# An antibody Fv against a Pedobacter response regulator

The target was a response regulator from Pedobacter: MRKKVHVVEDDEDIRFIIEFTLQDAGYDVSVSASAYDFKKHMVHHHPDLILMDIRLPDGDGLQLCKNLKEGSGTEEVPVILMSAHFPQHEMIDQYFANDFLSKPFELKTLLKRIEDHI

The starting Fv, numbered sequentially along each chain, was: VH: QVQLLESGGGLVQPGRSLRLSCAASGFTLSDNSMHWVRQPPGKGLEWVSGSFFSGTKVVYADSVKGRFTISRDSAKNSLHLQMNSLRVEDTALYYCAKVSNPVLLDDFINFNLDIWGQGTMVTVSS VL: AIRMTQSPSSLSASVGDRVTITCRASQSSSNTFNWYQQKPGKAPNLLIYAASKRASGVPSRFSGSGSGTDFTLTISSLQPEDFATYYCQQFYGLTMTFGGGTKVEIK

The predicted pose of the binder on its target:
């Protein structure tokens, strides 16, 4: 049974490449382009891992991660955050993220980190 | 040492077929996106075809769709290009190229063709 | 398919001149924009990646700039070894397109 990864990324071109890379690696992939679409997705779906950019057009991925970890039924879903602007350990300690990828990073690194947490 | 070595070029008549090979050494071909790029004599670079990591997704330039097939042989660590129904305009030096591992930056994904072979010449002439 | 319009197609310049080469893409993309240098009889080599970052070993006289659909390669002080053809290149999804090339000849 294929593991499910949900990707939250607002840039269409970046989202396409990440989605394709994960599908090629054997994951079942779903995507959201905004905080709003992410929240709607999570009402009816339970992914095995969430990959999320902290900078979103209509919200803050840091706060979304914290809400998931404080929420009922979602606190055990691994969350990997992506950002250009924050130290990794600060992200993990303050917002309860399972991992943090500081840009720039290779997509092969992303695959390894997903494998480690999923 | 990372290297790509193309072979299989030659002189052929229009309508015939050729099969190009690209042997990879110093890296595992199945871990990388691989492409064919050609250069007609005295002209610029033209992308031909690409094969993504696993080889299950392949893409072609419009000029070669339906005639060319890209494939991989993981046992030989090699990339191939089957060229059918060759035309005079397919005459070119054919390069095999490796894409760098994609890097996610703040506003875009960066990748480039970081390793190139020396090319194999295909001449299509009556 | 994305079209790349590279100009000029050729130029002649003296050692020490500032040279500017431009590319215009028919669509903007968040995938990378690259420049390659090709010397006669050789395979292309990466010169600039991510629109503006120099590849390893590339002299500081080479710089790239631009975003969206308009990109520029600048050689601030042309040297004799810069005699080459320059190509812009962009990925769009899983496909790619090269510009037509700019041949730089040193007087």
């Amino acid at each position: 049974m294929r593991k499910k990864v949900h990707v939250v990324e607002d840039d269409e071109d970046i989202r396409f490449i990440i989605e394709f890379t994960l599908q090629d690696a054997g994951y079942d992939v779903s995507v959201s382009a905004s905080a709003y679409d992410f929240k709607k997705h999570m009402v009816h779906h339970h992914p095995d891992l969430i990959l999320m950019d902290i900078r979103l057009p209509d919200g803050d991925g840091l706060q979304l991660c914290k809400n998931l970890k404080e929420g009922s039924g979602t606190e055990e879903v691994p969350v990997i955050l992506m950002s250009a602007h924050f130290p990794q350990h600060e992200m993990i300690d303050q917002y309860f993220a399972n991992d943090f990828l500081s840009k720039p990073f290779e997509l092969k690194t992303l695959l390894k980190r997903i494998e480690d947490h999923i | 040492q990372v290297q790509l070595l193309e072979s299989g070029g030659g002189l052929v008549q229009p309508g015939r077929s050729l099969r190009l090979s690209c042997a990879a050494s110093g890296f595992t071909l199945s871990d990388n996106s691989m492409h064919w790029v050609r250069q007609p004599p005295g002209k610029g670079l033209e992308w031909v075809s690409g094969s993504f990591f696993s080889g299950t997704k392949v893409v072609y330039a419009d000029s070669v769709k339906g005639r060319f097939t890209i494939s991989r042989d993981s046992a030989k660590n090699s990339l191939h290009l089957q060229m059918n129904s060759l035309r005079v305009e397919d005459t070119a030096l054919y390069y095999c190229a490796k894409v760098s591992n994609p890097v996610l930056l703040d506003d875009f994904i960066n990748f480039n063709l970081d390793i190139w072979g020396q090319g194999t010449m295909v001449t299509v002439s009556s | 398919a994305i079209r790349m319009t590279q100009s000029p197609s050729s130029l002649s310049a003296s050692v020490g001149d500032r040279v500017t080469i431009t590319c215009r893409a028919s669509q903007s993309s968040s995938n990378t924009f690259n420049w390659y240098q090709q010397k006669p009889g050789k395979a292309p080599n990466l010169l600039i990646y991510a629109a503006s970052k120099r590849a390893s070993g590339v002299p500081s006289r080479f710089s790239g700039s631009g975003s969206g659909t308009d990109f520029t390669l600048t050689i601030s002080s042309l040297q004799p070894e810069d005699f080459a053809t320059y190509y812009c290149q962009q990925f769009y999804g899983l496909t790619m397109t090269f510009g037509g090339g700019t041949k730089v000849e040193i007087k």

All structures and binding outcomes here were predicted from models of the complex, not measured.

## CDR-H3 and the target's P104–K108 stretch

The first mutant combined H:N101I, H:V103I, H:F108Y and H:F111A (H: and L: mark the heavy and light chains; target residues have no prefix). H:N101 had hydrogen-bonded to E106 and K108, H:V103 lay along P104–E106, H:F108 grazed I14, and H:F111 rested on I17.

Predicted affinity decreased sharply, so the starting design remained the baseline. H:I101 lost both hydrogen bonds, H:I103 left F105, H:Y108 stayed peripheral, and H:A111 made no lasting contact. Polar and packing losses may have added up, but no single change could be blamed.

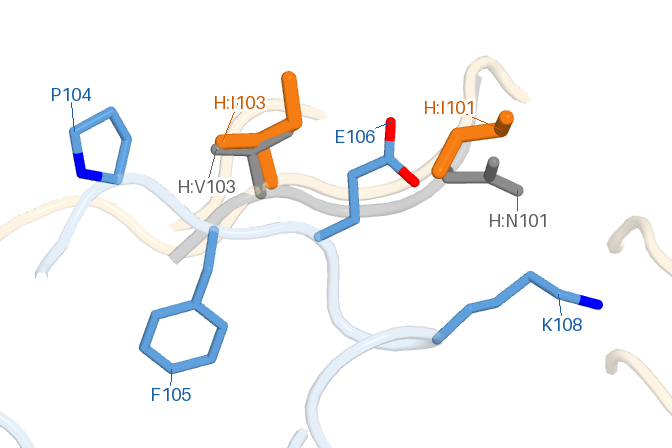
H:V103I and H:N101I beside P104, F105, E106 and K108, with old side chains gray, new ones orange and target residues blue. These views use one predicted model apiece and draw its polar contacts as dashes; the text counts only contacts that most of the models share.

## The helix from E12 to D24

H:F52W was paired with L:G93R. H:F52 had leaned on F20, while L:G93 only brushed F16 and I17.

The pair was predicted to be helpful and became the baseline. H:W52 covered F20, T21 and D24 and hydrogen-bonded to T21, which a phenyl ring cannot do. L:R93 lay against F16 and formed salt bridges with E12 and D13. Either the larger ring or the complementary charge could have supplied the gain.

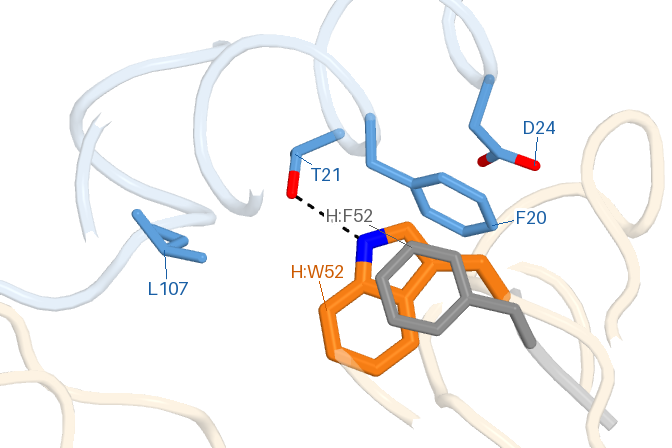
H:F52W with target residues F20, T21, D24 and L107.

## The nonpolar surface around I14 and F105

Next came H:L104P with L:S29N. H:L104 had nestled against I14, K103 and F105, sharing a backbone hydrogen bond with F105; L:S29 hardly reached D13.

This mutant was predicted to be very harmful and was dropped. It could not be placed reliably on the target, so its contacts were unknown. Proline lacks an amide hydrogen and may have broken the backbone pairing.

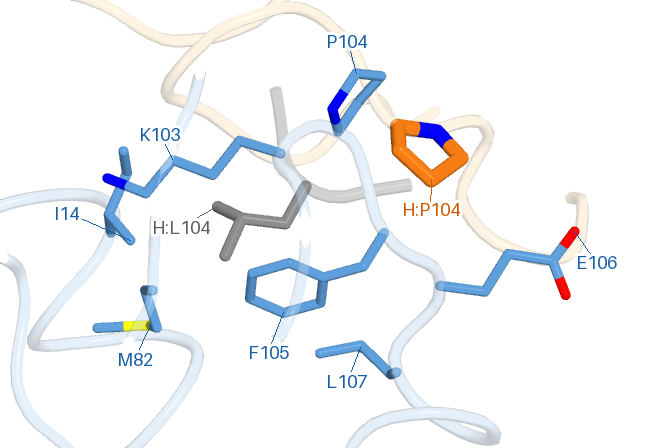
H:L104P among target residues including I14, K103 and F105.

Another mutant joined H:N101D to H:L104I. H:N101 had touched E106 and hydrogen-bonded to K108, while H:L104 met I14, K103 and F105.

Predicted affinity held about level, and the baseline stayed. H:I104 kept the backbone bond and reached I18 and L107. H:D101 formed a salt bridge with K108 but sat near the negative E106, so attraction and repulsion perhaps cancelled.

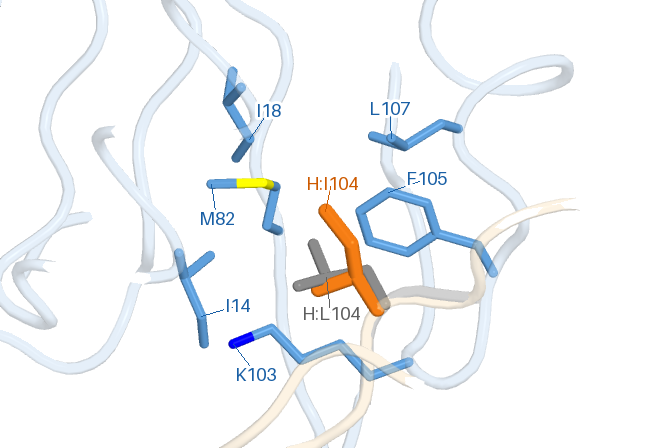
H:L104I among target residues including I14, I18, F105 and L107.

H:D31V and H:I109M altered a residue with a backbone hydrogen bond to K108 and one seated on I14 and I17, respectively.

A large decrease in predicted affinity ruled the pair out. No trustworthy binding pose emerged, so contacts could not explain the loss.

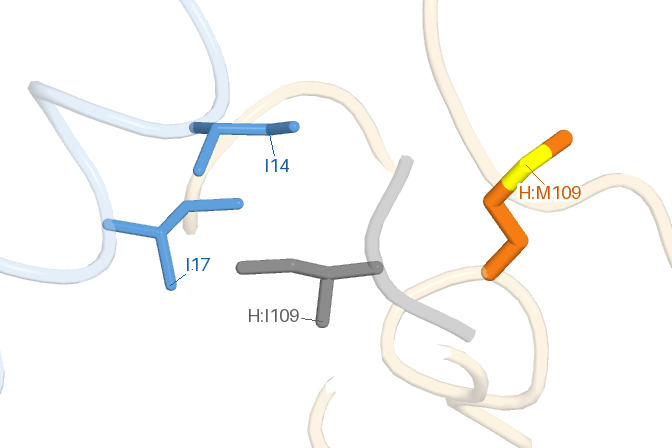
H:I109M laid onto the earlier design's pose, beside I14 and I17.

## Contacts at D24, P104 and D13

H:T56N was tried with H:L105P. H:T56 had contacted D24 through packing and a backbone hydrogen bond, and H:L105 rested on P104.

The changes were predicted to be strongly harmful and were discarded. H:N56 scarcely met D24, and H:P105 only skimmed I14, K103 and P104. A looser hold on D24, a loop distorted by proline, or both may have been responsible.

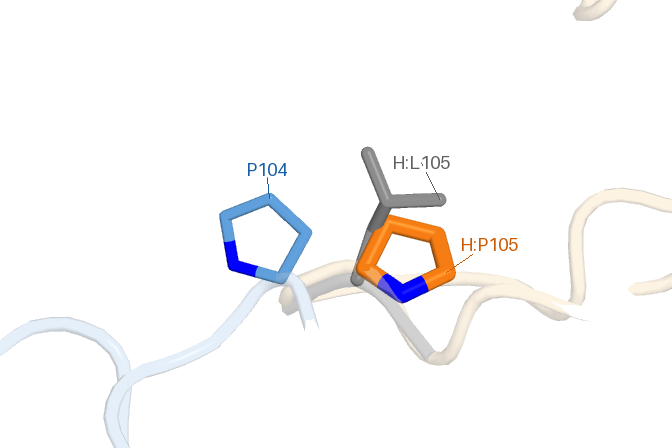
H:L105P beside target residue P104.

H:S54D and L:L94H replaced a serine hydrogen-bonded to D24 and a leucine lying against F20.

Predicted affinity decreased, leaving the baseline in place. L:H94 kept F20 and hydrogen-bonded to D24, but H:D54 had no stable contact and H:K57 left F20. Repulsion between H:D54 and D24 was a plausible cause, though it was not tested alone.

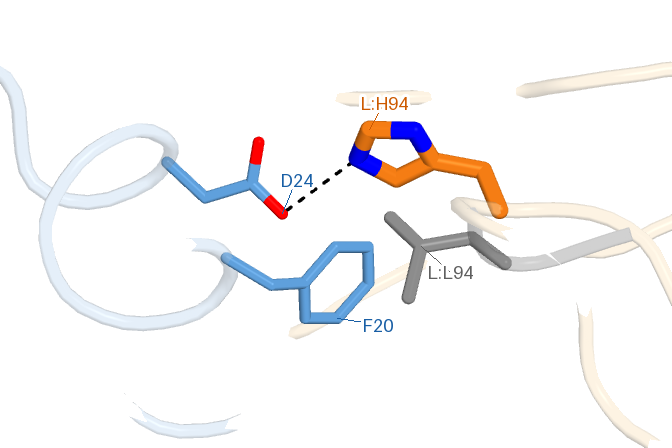
L:L94H near F20 and D24, with the old binder laid onto the new pose.

Within CDR-H2, H:F53L accompanied H:T56S. H:F53 had touched T21 and L111, while H:T56 held D24.

These were predicted to be harmless but were not adopted. H:L53 largely withdrew from its partners, whereas H:S56 added hydrogen bonding to D24, possibly offsetting the lost packing. Unlike asparagine, serine preserved a short hydroxyl side chain here.

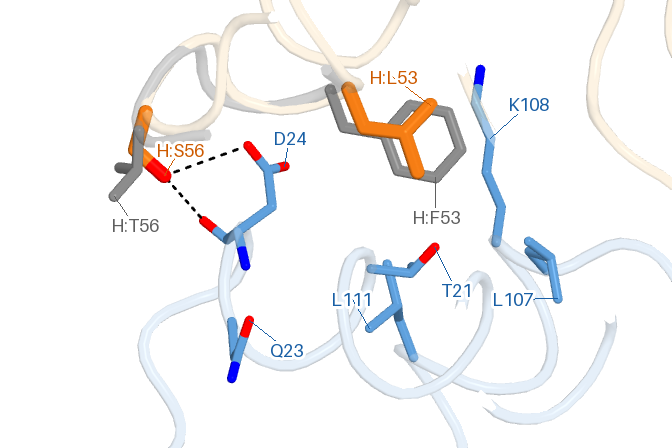
H:F53L and H:T56S with target residues including T21, D24 and L111.

H:L105Y and L:Y92K followed. H:L105 had sat on P104, and L:Y92 made only glancing contact with D13.

Predicted affinity increased, and both changes entered the baseline. H:Y105 stayed on P104, L:K92 formed a salt bridge with D13, and L:F91 gained contact with I17, although H:D106 and H:D107 lost salt bridges to R55. Another positive charge at the helix's acidic end probably helped, but the tyrosine's share could not be separated.

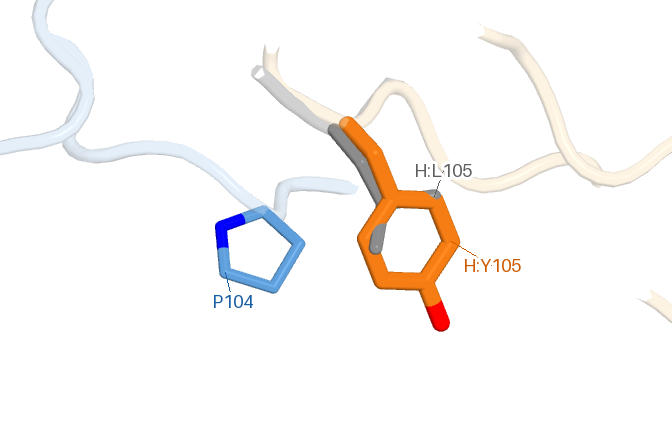
H:L105Y beside target residue P104.

## The CDR-H3 loop and its neighbors

H:L104S was combined with H:Y105P. H:L104 had packed against I14 and F105 and paired with the F105 backbone, while H:Y105 covered P104.

Predicted affinity decreased steeply, and neither change was kept. Both new residues merely grazed P104, and even H:P102 lost its backbone bond and packing with L107. This suggested that the segment depended on a nonpolar anchor, a suitable backbone shape, or both.

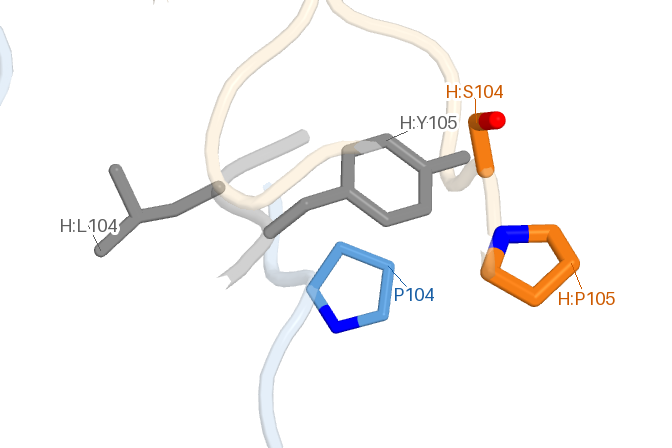
H:L104S and H:Y105P near P104, with the old binder laid onto the new pose.

H:P102V and H:D106P flanked those positions. H:P102 had held L107 by packing and a backbone bond; H:D106 touched A84 and formed a salt bridge with K103.

The mutant was predicted to be harmless, and the baseline stood. H:V102 reproduced the L107 contacts, while H:P106 lay against A84 and K103. Packing may have compensated for the missing salt bridge.

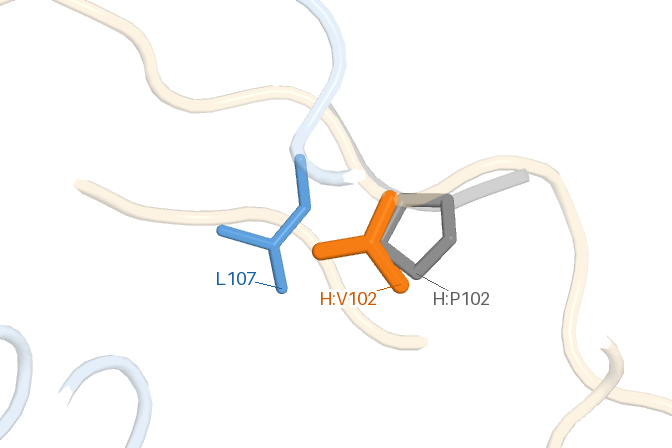
H:P102V beside target residue L107.

H:I109V came with L:R93I. H:I109 had contacted I17 and L107, while L:R93 paired its charge with E12 and leaned on F16.

Predicted affinity was essentially unchanged, so the pair was set aside. H:V109 retained only I17. L:I93 lost the salt bridge but packed against E12 and F16 and made a backbone hydrogen bond to D13, suggesting that charge was dispensable at this position.

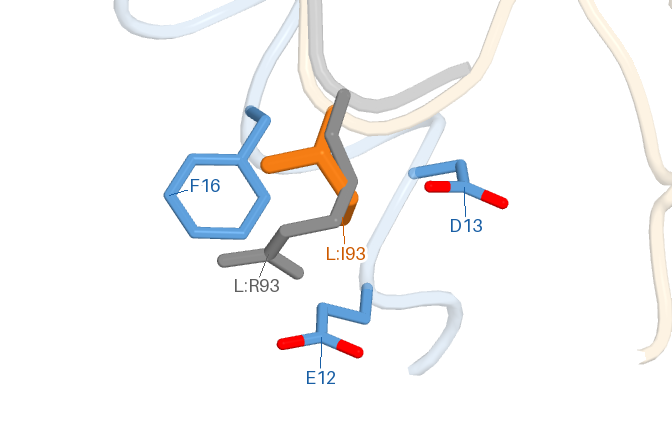
L:R93I with target residues E12, D13 and F16.

H:T56S returned alongside H:N101M. H:T56 had engaged D24, and H:N101 now lay against E106 and K108.

Both together were predicted to be harmless, without displacing the baseline. H:S56 again added hydrogen bonds to D24, and H:M101 kept both neighbors, so that position apparently did not require a polar side chain.

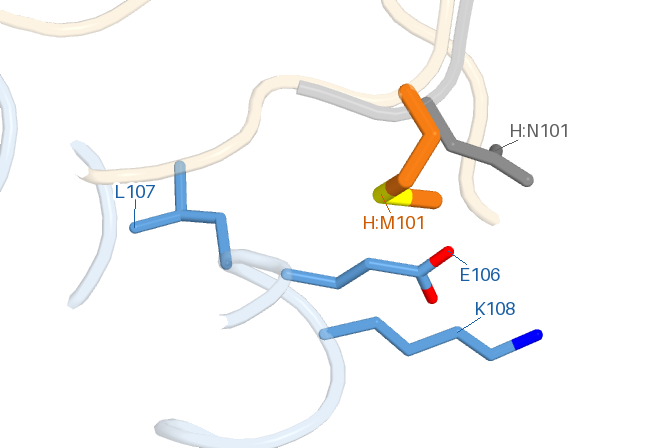
H:N101M with target residues E106, L107 and K108.

H:L104I, H:D106P, H:D107G and H:I109V were made together. H:L104 had met I14 and F105, H:D106 engaged A84 and K103, H:D107 brushed D11 and I14, and H:I109 touched I17 and L107.

The combination was predicted to be helpful and became the baseline. H:I104 kept the F105 backbone bond and added K103 and L107, H:P106 rested on A84 and K103, H:G107 remained peripheral, and H:V109 contacted I14 and I17. All but H:D107G had appeared in neutral mutants, so the gain may have come from their combined fit or from removing an acid near D11.

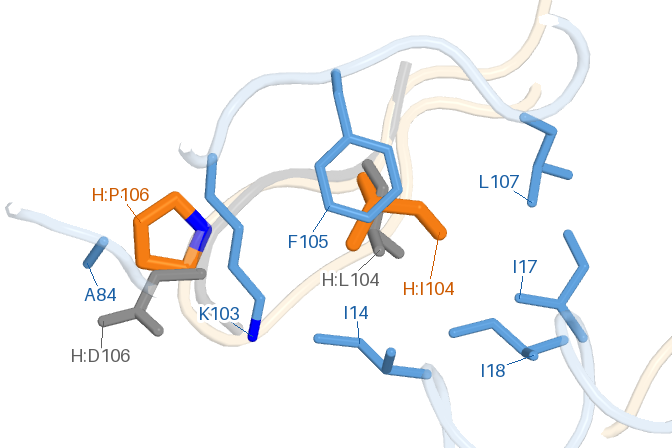
H:L104I and H:D106P with target residues including I14, A84, K103, F105 and L107.

## The whole interface

The best design carried H:F52W, H:L104I, H:L105Y, H:D106P, H:D107G, H:I109V, L:Y92K and L:G93R. Its interface was modeled confidently, and its predicted affinity was far above that of the start.

Its sequence was: VH: QVQLLESGGGLVQPGRSLRLSCAASGFTLSDNSMHWVRQPPGKGLEWVSGSWFSGTKVVYADSVKGRFTISRDSAKNSLHLQMNSLRVEDTALYYCAKVSNPVIYPGFVNFNLDIWGQGTMVTVSS VL: AIRMTQSPSSLSASVGDRVTITCRASQSSSNTFNWYQQKPGKAPNLLIYAASKRASGVPSRFSGSGSGTDFTLTISSLQPEDFATYYCQQFKRLTMTFGGGTKVEIK

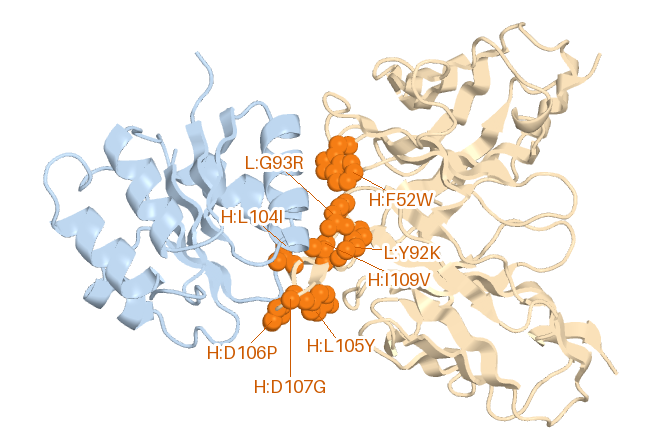
The final complex, with the target pale blue, the binder pale orange and side chains differing from the start as orange spheres.

The predictions favored a CDR-H3 that paired its backbone with L107 and F105 through H:102 and H:104, with leucine or isoleucine at H:104 and leucine or tyrosine at H:105. Along the helix, they favored nonpolar side chains at H:109, H:111 and L:94 over I14, I17 and F20, and small hydroxyl residues at H:54 and H:56 beside D24. Tryptophan at H:52 and positive charges at L:92 and L:93, facing D13 and E12, featured in helpful mutants, although the L:93 charge appeared replaceable.

They disfavored mutants with proline at H:104 or H:105, serine at H:104, or an acid at H:54, while proline was tolerated at H:106. Because changes always came in groups, each of these preferences remained an inference.